# Editing a nanobody against Paenibacillus AhpD

Target, alkyl hydroperoxide reductase AhpD from Paenibacillus: MKLRLNYRTASLQVFQAMTNLQKASSDSSLDIVLQELIKIRVSQINGCAFCLDMHAKDLMKHGDYGNHIVLLNAWREAPIYTEEQRAALALAEAVTLISEQGVPEDVYAEARKHFDEKEFMELILAINTINSWNRIAISTGMFPGCFS

Starting binder, a nanobody (VHH): QVQLQESGGGLVQPGGSLRLSCAASGFPVILYIMGWFRQAPGKEREFVAASNVLGKTTNYADSVKGRFTISTDNAKNTVYLQMNSLNSGDTAVYYCAAHDALRFRLTNPEFYDYWGQGTQVTVSS

Co-folded model of the target and the binder:
Amino acid sequence: MKLRLNYRTASLQVFQAMTNLQKASSDSSLDIVLQELIKIRVSQINGCAFCLDMHAKDLMKHGDYGNHIVLLNAWREAPIYTEEQRAALALAEAVTLISEQGVPEDVYAEARKHFDEKEFMELILAINTINSWNRIAISTGMFPGCFS
Amino acid sequence: QVQLQESGGGLVQPGGSLRLSCAASGFPVILYIMGWFRQAPGKEREFVAASNVLGKTTNYADSVKGRFTISTDNAKNTVYLQMNSLNSGDTAVYYCAAHDALRFRLTNPEFYDYWGQGTQVTVSS
């Protein structure tokens, strides 16, 4: 496979903007395992192989999360996820597919049971950031190992 | 092939200074998170400092804040660690490390993909 466009070198300004966005997202009070679950789920929805490979590996660095990864596409049917994780995953799906139904009130309300106003905005930033990476990766033809 | 090569370690008296260098090849340092870690005998590798030029970000472990400064020379593709006011607690092997900015995780060594061989710093009393 061949990279369509190297986003890192095509525009340093774009690279700088994405770096700053990622820095803001990484300066989060949210649990790291939760952040990786969001990144994996959003990448599944958008079909981003580069981001799926990266974040599945990153999640595994925090423990034996193989079953979490395998079941994530069907998280509603899997009891392995905490109520906090379920609320965040529902929000991540709604925000990713925002043109379909916006963010339904029951999704918002369930998220607010677990996340205060500051944390909720951190969730929105995390979801936006991974969606933005997915869009860059897919648009420029990135694949696992393309920068190796 | 990505490679990191540290230099500048040595023996120094308490209160003294050293500057460590990390020459990188195979990637431009300005695109990566560049970090310094250290490991004393029998201890785990610990975070010292990290920076990313494009993200205009620096971070230091509390134990080194105000004494150590990380910097970058883009023309030489080299990262430096200026260490001032050294004390015996700073004795360790110092490692340069790198990972891409997509993760932007500064302090956890598990996110760093590339590592140098290390350079010894010894602060003798």

The site is largely helical. The binder's CDR1 and CDR2 loops meet the target's Phe15, Gln16 and Lys23. CDR3 covers a hydrophobic patch formed by the target's Phe50, Met54 and Trp133, and reaches its charged Arg8, Asp58 and Lys61. Residues are numbered sequentially along each chain, not by an antibody scheme.

All structures and binding changes described here are computed predictions, not experimental observations. Each variant is made from the running best, initially the starting binder, and compared with it.

## 1. Positions 54 and 111

The variant carrying leucine 54 to glutamate and phenylalanine 111 to lysine is predicted to associate far less readily than the running best. The binder's Leu54 (CDR2) lies against the target's Phe15 and Gln16, and its Phe111 (CDR3) against Asp58 and His62. The variant has no reliable pose. Charges may suit these packing positions poorly, but the two effects cannot be separated.

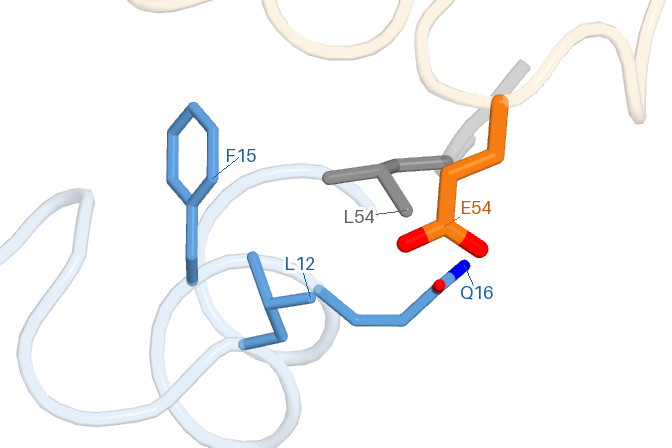
Leucine 54 to glutamate, overlaid on the earlier pose, with the old side chain gray, the new one orange and the target's Leu12, Phe15 and Gln16 blue. Each close-up shows one of several predicted models, with close polar atoms joined by dashes; the description keeps to bonds found in a majority of the models.

## 2. Position 31

Changing leucine 31 to glutamine decreases predicted affinity relative to the running best. The CDR1 leucine rests on the target's Phe15, and a polar amide is probably a poorer partner for that ring. The variant's placement is uncertain.

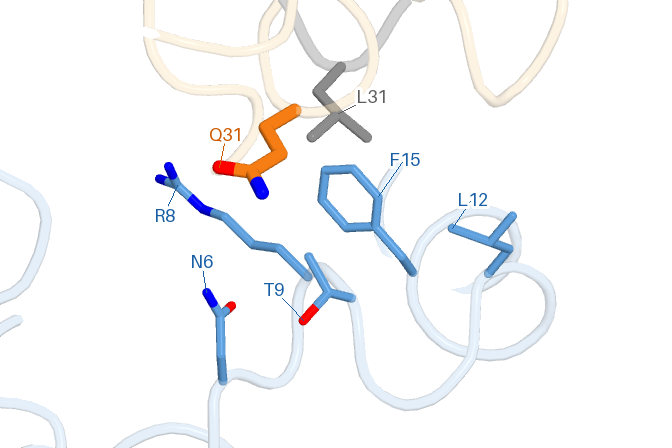
Leucine 31 to glutamine, near the target's Arg8, Thr9, Leu12 and Phe15.

## 3. Position 105

Arginine 105 to threonine pushes predicted binding downward. This CDR3 arginine hydrogen-bonds to the target's Gln35 and the backbone of Ser26, despite the like charge of Lys39 nearby. Threonine is probably too short to bridge those partners, although no dependable pose emerges to confirm it.

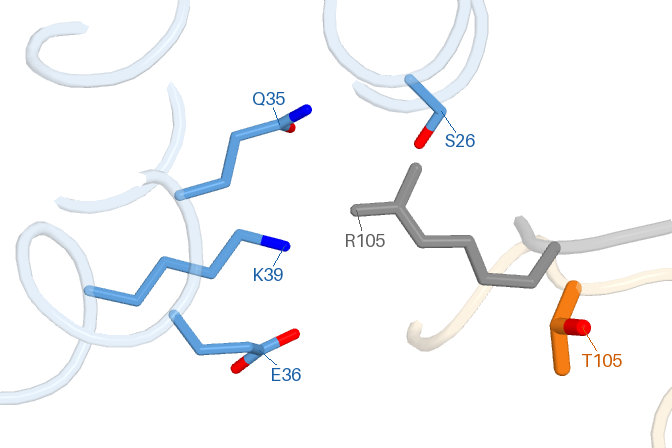
Arginine 105 to threonine, with the target's Ser26, Gln35, Glu36 and Lys39.

## 4. Position 103

For arginine 103 to phenylalanine, the prediction is worse binding. The CDR3 arginine packs against the target's Met54, forms a salt bridge with Asp58 and makes a backbone hydrogen bond to Ser26. The variant's pose is unresolved, but a neutral ring cannot supply the salt bridge, a likely reason for the loss.

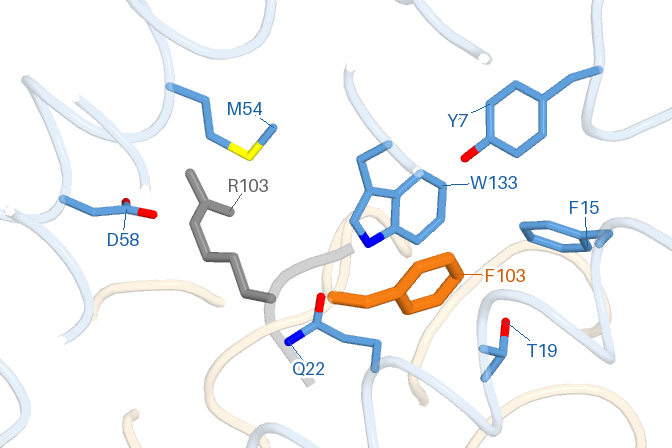
Arginine 103 to phenylalanine, with target residues including Met54, Asp58 and Trp133.

## 5. Positions 31 and 111

With leucine 31 to isoleucine and phenylalanine 111 to glutamine introduced, predicted affinity falls sharply. No clear pose results. Isoleucine's branching could alter the fit against the target's Phe15, while glutamine offers less nonpolar surface to Asp58 and His62. Either edit could be responsible.

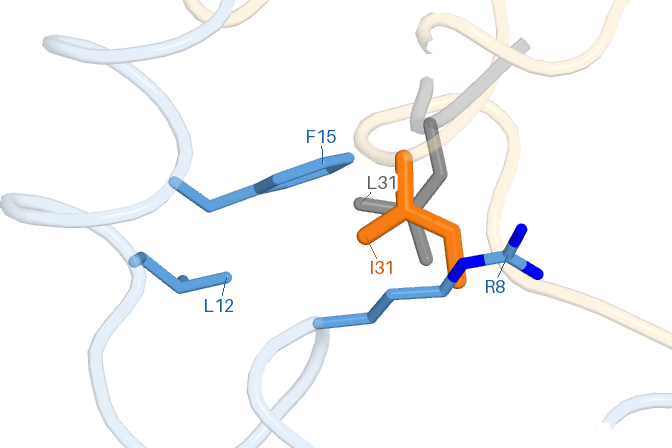
Leucine 31 to isoleucine, beside the target's Arg8, Leu12 and Phe15.

## 6. Position 100

The aspartate 100 to methionine variant is expected to associate much less readily than the running best. The CDR3 aspartate forms a salt bridge with the target's Arg8, which neutral methionine cannot replace. The variant cannot be placed with confidence, and the size of this single-edit loss suggests that the charge pair anchors the loop.

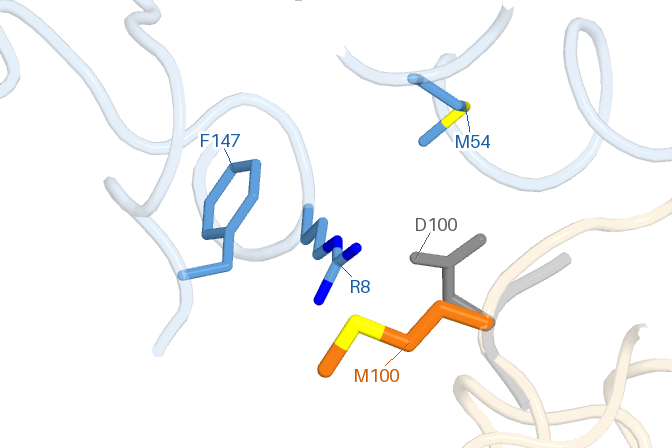
Aspartate 100 to methionine, overlaid on the earlier pose, with the target's Arg8, Met54 and Phe147.

## 7. Position 103

Changing arginine 103 to threonine lowers modelled affinity and leaves the pose in doubt. Threonine has neither the charge to pair with the target's Asp58 nor the length to lie along Met54. A small polar residue thus appears no more able than a ring to stand in for arginine.

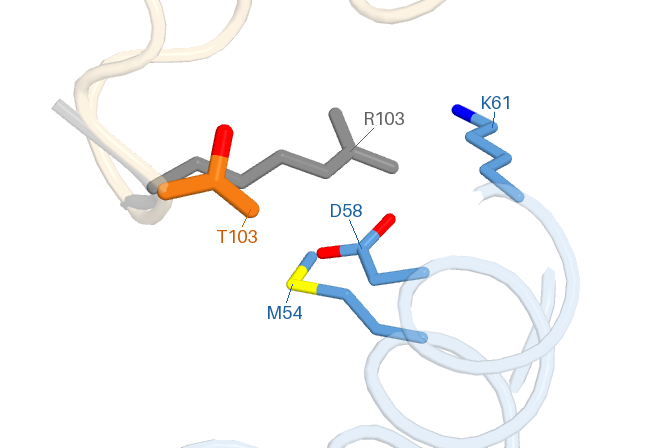
Arginine 103 to threonine, with the target's Met54, Asp58 and Lys61.

## 8. Positions 104 and 110

Together, phenylalanine 104 to alanine and glutamate 110 to aspartate drive predicted binding down. In CDR3, Phe104 covers the target's Thr19, Gln22 and Lys23, while Glu110 makes a backbone hydrogen bond with Lys61. Removing the ring seems the larger disturbance, but neither edit is isolated and the new contacts are unknown.

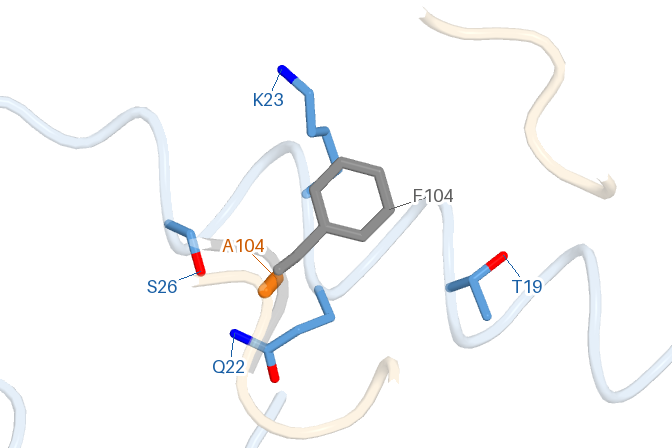
Phenylalanine 104 to alanine, with the target's Thr19, Gln22, Lys23 and Ser26.

## 9. Positions 104 and 105

Phenylalanine 104 to tryptophan with arginine 105 to lysine gives a worse computed result. Both edits are conservative, yet no trustworthy pose is found. Tryptophan may be too bulky beside the target's Thr19, Gln22 and Lys23, or lysine may lack the forked tip needed to hold both Ser26 and Gln35.

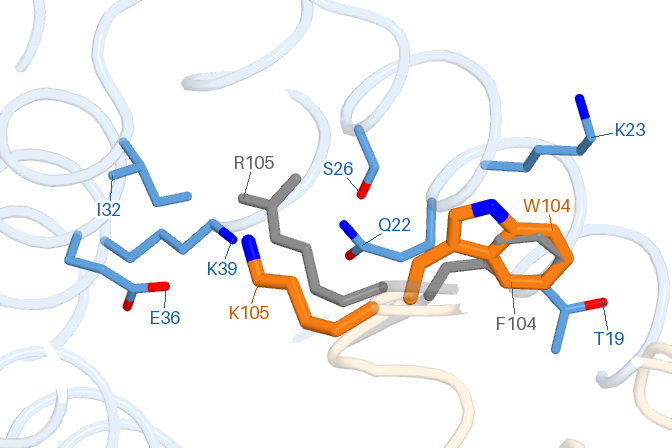
Phenylalanine 104 to tryptophan and arginine 105 to lysine, with target residues including Gln22, Lys23, Ser26 and Lys39.

## 10. Position 103

With arginine 103 to histidine introduced, predicted affinity falls. Histidine is shorter and mostly uncharged at neutral pH, so it probably cannot maintain the salt bridge to the target's Asp58. The binding geometry is again unsettled.

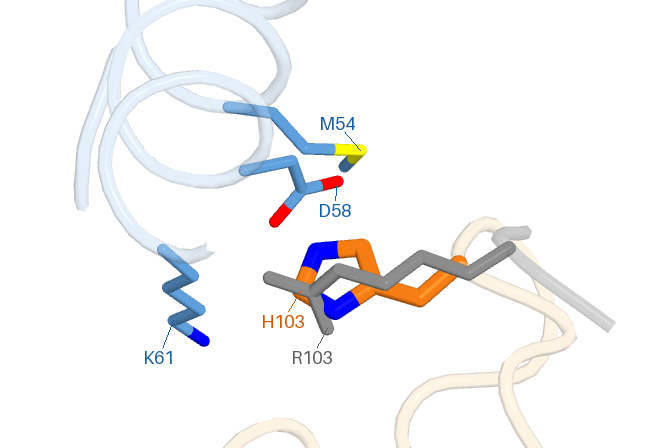
Arginine 103 to histidine, with the target's Met54, Asp58 and Lys61.

## 11. Position 31

The leucine 31 to phenylalanine variant is predicted to associate more readily than the running best. Leucine touches only the target's Phe15, whereas the ring also reaches Arg8, Thr9 and Leu12, suggesting that it fills space left open. Elsewhere, the binder's Asp100 gains packing against the target's Met54, and its Leu102 loses contact with Phe50. This variant becomes the running best.

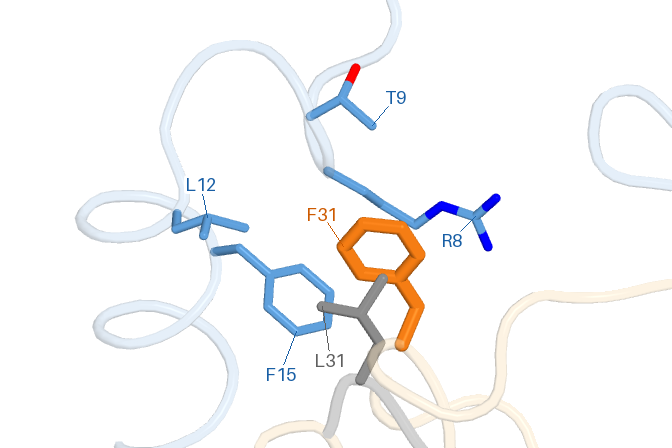
Leucine 31 to phenylalanine, with the target's Arg8, Thr9, Leu12 and Phe15.

## 12. Positions 32 and 105

Changing tyrosine 32 to methionine and arginine 105 to isoleucine decreases computed affinity. The CDR1 tyrosine only grazes the target's Arg8, while the arginine hydrogen-bonds to Ser26 and Gln35. Neither replacement keeps a stable contact. The binder's Phe111 gains contact with the target's Lys61, but its Asp100 loses Met54. The missing hydrogen bonds are a plausible cause, consistent with variant 3, though the tyrosine edit may contribute.

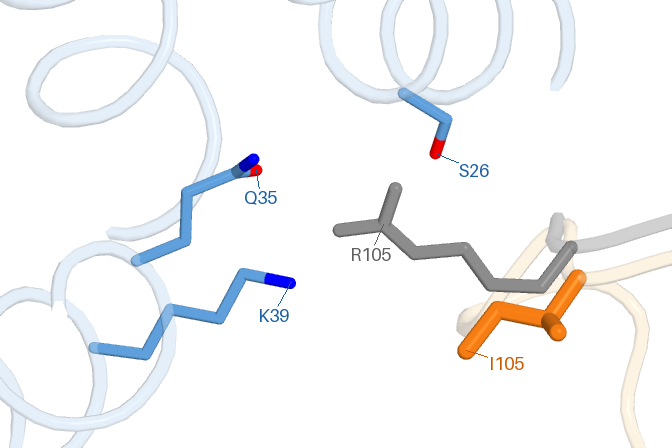
Arginine 105 to isoleucine, with the target's Ser26, Gln35 and Lys39.

## 13. Positions 103 and 104

Arginine 103 to tyrosine and phenylalanine 104 to tyrosine push predicted binding steeply downward. The first removes the charge facing the target's Asp58, and the second adds a hydroxyl to the ring lying on Thr19, Gln22 and Lys23. Without a credible pose, their shares of the loss remain unclear.

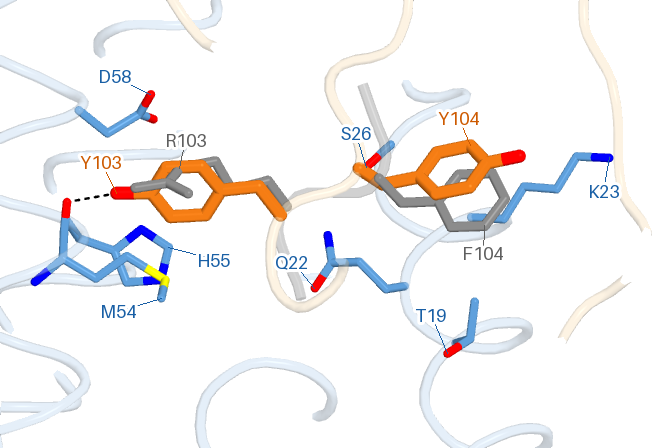
Arginine 103 to tyrosine and phenylalanine 104 to tyrosine, with target residues including Gln22, Lys23, Met54 and Asp58.

## 14. Positions 103 and 104

For arginine 103 to asparagine with phenylalanine 104 to leucine, the prediction is far worse binding. Asparagine cannot form a salt bridge with the target's Asp58, and leucine offers less surface to Thr19, Gln22 and Lys23. No convincing pose is obtained, perhaps because two adjacent anchors are disturbed at once.

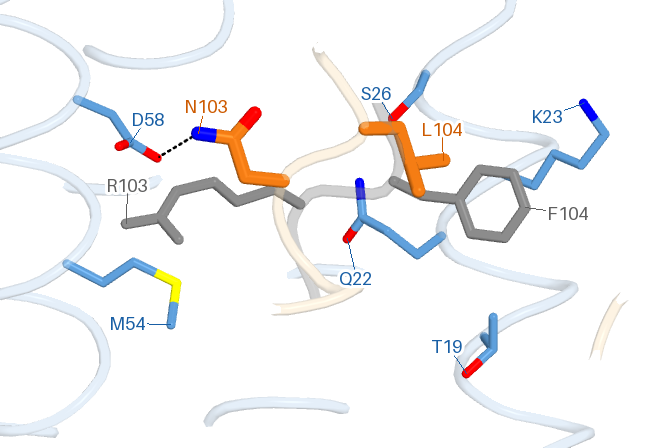
Arginine 103 to asparagine and phenylalanine 104 to leucine, with target residues including Thr19, Lys23, Met54 and Asp58.

## 15. Positions 57 and 102

With threonine 57 to aspartate and leucine 102 to methionine introduced, predicted affinity rises. Thr57 (CDR2) has no stable contact in the running best, whereas aspartate packs against the target's Lys23 and forms a salt bridge with it. In CDR3, methionine keeps leucine's contacts with the target's Met54 and Trp133 and regains Phe50, probably through its longer, flexible chain. Either edit could account for the gain, and both are carried forward.

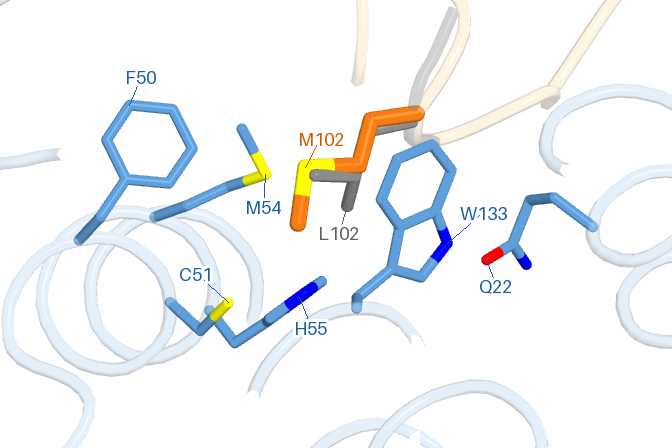
Leucine 102 to methionine, with target residues including Phe50, Met54 and Trp133.

## 16. Positions 99 and 111

The variant carrying histidine 99 to glutamine and phenylalanine 111 to leucine is expected to associate more readily than the running best. Position 99, in CDR3, makes no lasting target contact before or after. Phe111 touches the target's Ile32, Asp58 and His62, while leucine keeps only Asp58, so the local contacts do not explain the gain.

Elsewhere, the binder's Tyr32 packs against and hydrogen-bonds to the target's Arg8, and its Val53 meets Phe15. The binder's Arg103 no longer sits near the like-charged Lys61, although its Asp113 loses a salt bridge to that residue and its Asp57 loses packing against Lys23. The binder may settle differently as a whole. Both edits are retained.

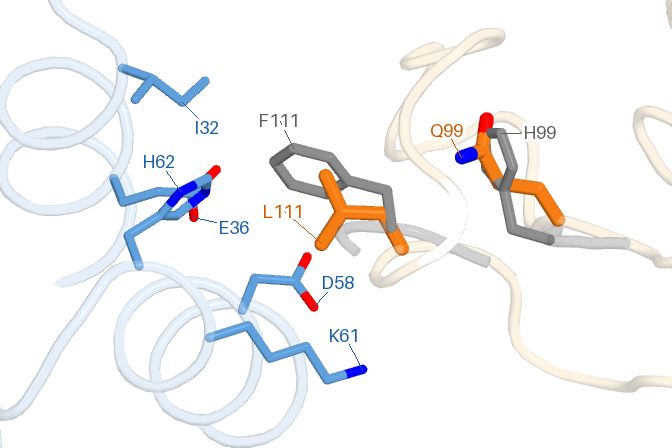
Histidine 99 to glutamine and phenylalanine 111 to leucine, with the target's Ile32, Glu36, Asp58, Lys61 and His62.

## 17. Position 55

Changing glycine 55 to isoleucine increases predicted affinity relative to the running best. The CDR2 glycine makes no persistent contact, whereas isoleucine lies across the target's Gln16, Thr19, Asn20 and Lys23. The carbon portions of these polar residues apparently offer a useful packing surface.

The binder also gains a backbone hydrogen bond from Leu54 to Gln16, and packing of Asp57 against Lys23 and Leu111 against Lys61. Its Phe31 loses the target's Leu12, and its Val53 loses Phe15 and Thr19. The edit is retained.

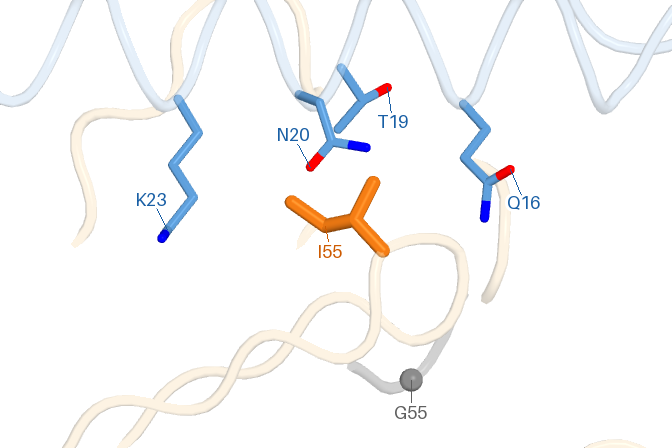
Glycine 55 to isoleucine, with the old binder overlaid on the new pose beside the target's Gln16, Thr19, Asn20 and Lys23.

## The overall best design

Variant 17 is the best overall: QVQLQESGGGLVQPGGSLRLSCAASGFPVIFYIMGWFRQAPGKEREFVAASNVLIKDTNYADSVKGRFTISTDNAKNTVYLQMNSLNSGDTAVYYCAAQDAMRFRLTNPELYDYWGQGTQVTVSS

It differs from the start at Phe31, Ile55, Asp57, Gln99, Met102 and Leu111. It is predicted to bind far better than the starting binder, and its interface is modelled with confidence.

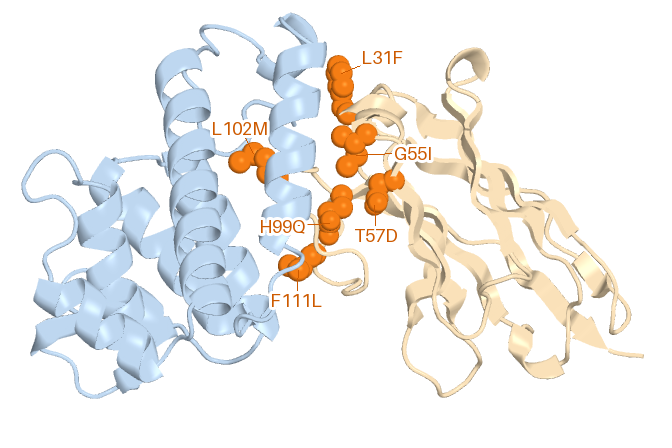
The whole final complex, with the target pale blue, the binder pale orange and side chains that differ from the start as orange spheres.

## What the target wants from a binder

The predictions favor keeping the CDR3 anchors: an acidic side chain at 100 for the target's Arg8, arginine at 103 for Asp58, and arginine at 105 for the region around Ser26 and Gln35. Phenylalanine at 104 also appears preferred against Thr19, Gln22 and Lys23, though it is only ever changed alongside another residue.

Around this core, they favor added packing, with an aromatic ring at 31 against the target's Arg8, Thr9 and Phe15, and a branched hydrophobic residue at 55 along the helix from Gln16 to Lys23. Aspartate at 57 facing Lys23, methionine at 102 in the Phe50, Met54 and Trp133 patch, and leucine at 111 with glutamine at 99 are supported only by paired edits.

The predictions argue against neutralizing positions 100, 103 or 105, even where a like charge lies nearby, and against a polar amide at 31. More tentatively, they discourage charged or polar replacements at the packing positions 54 and 111.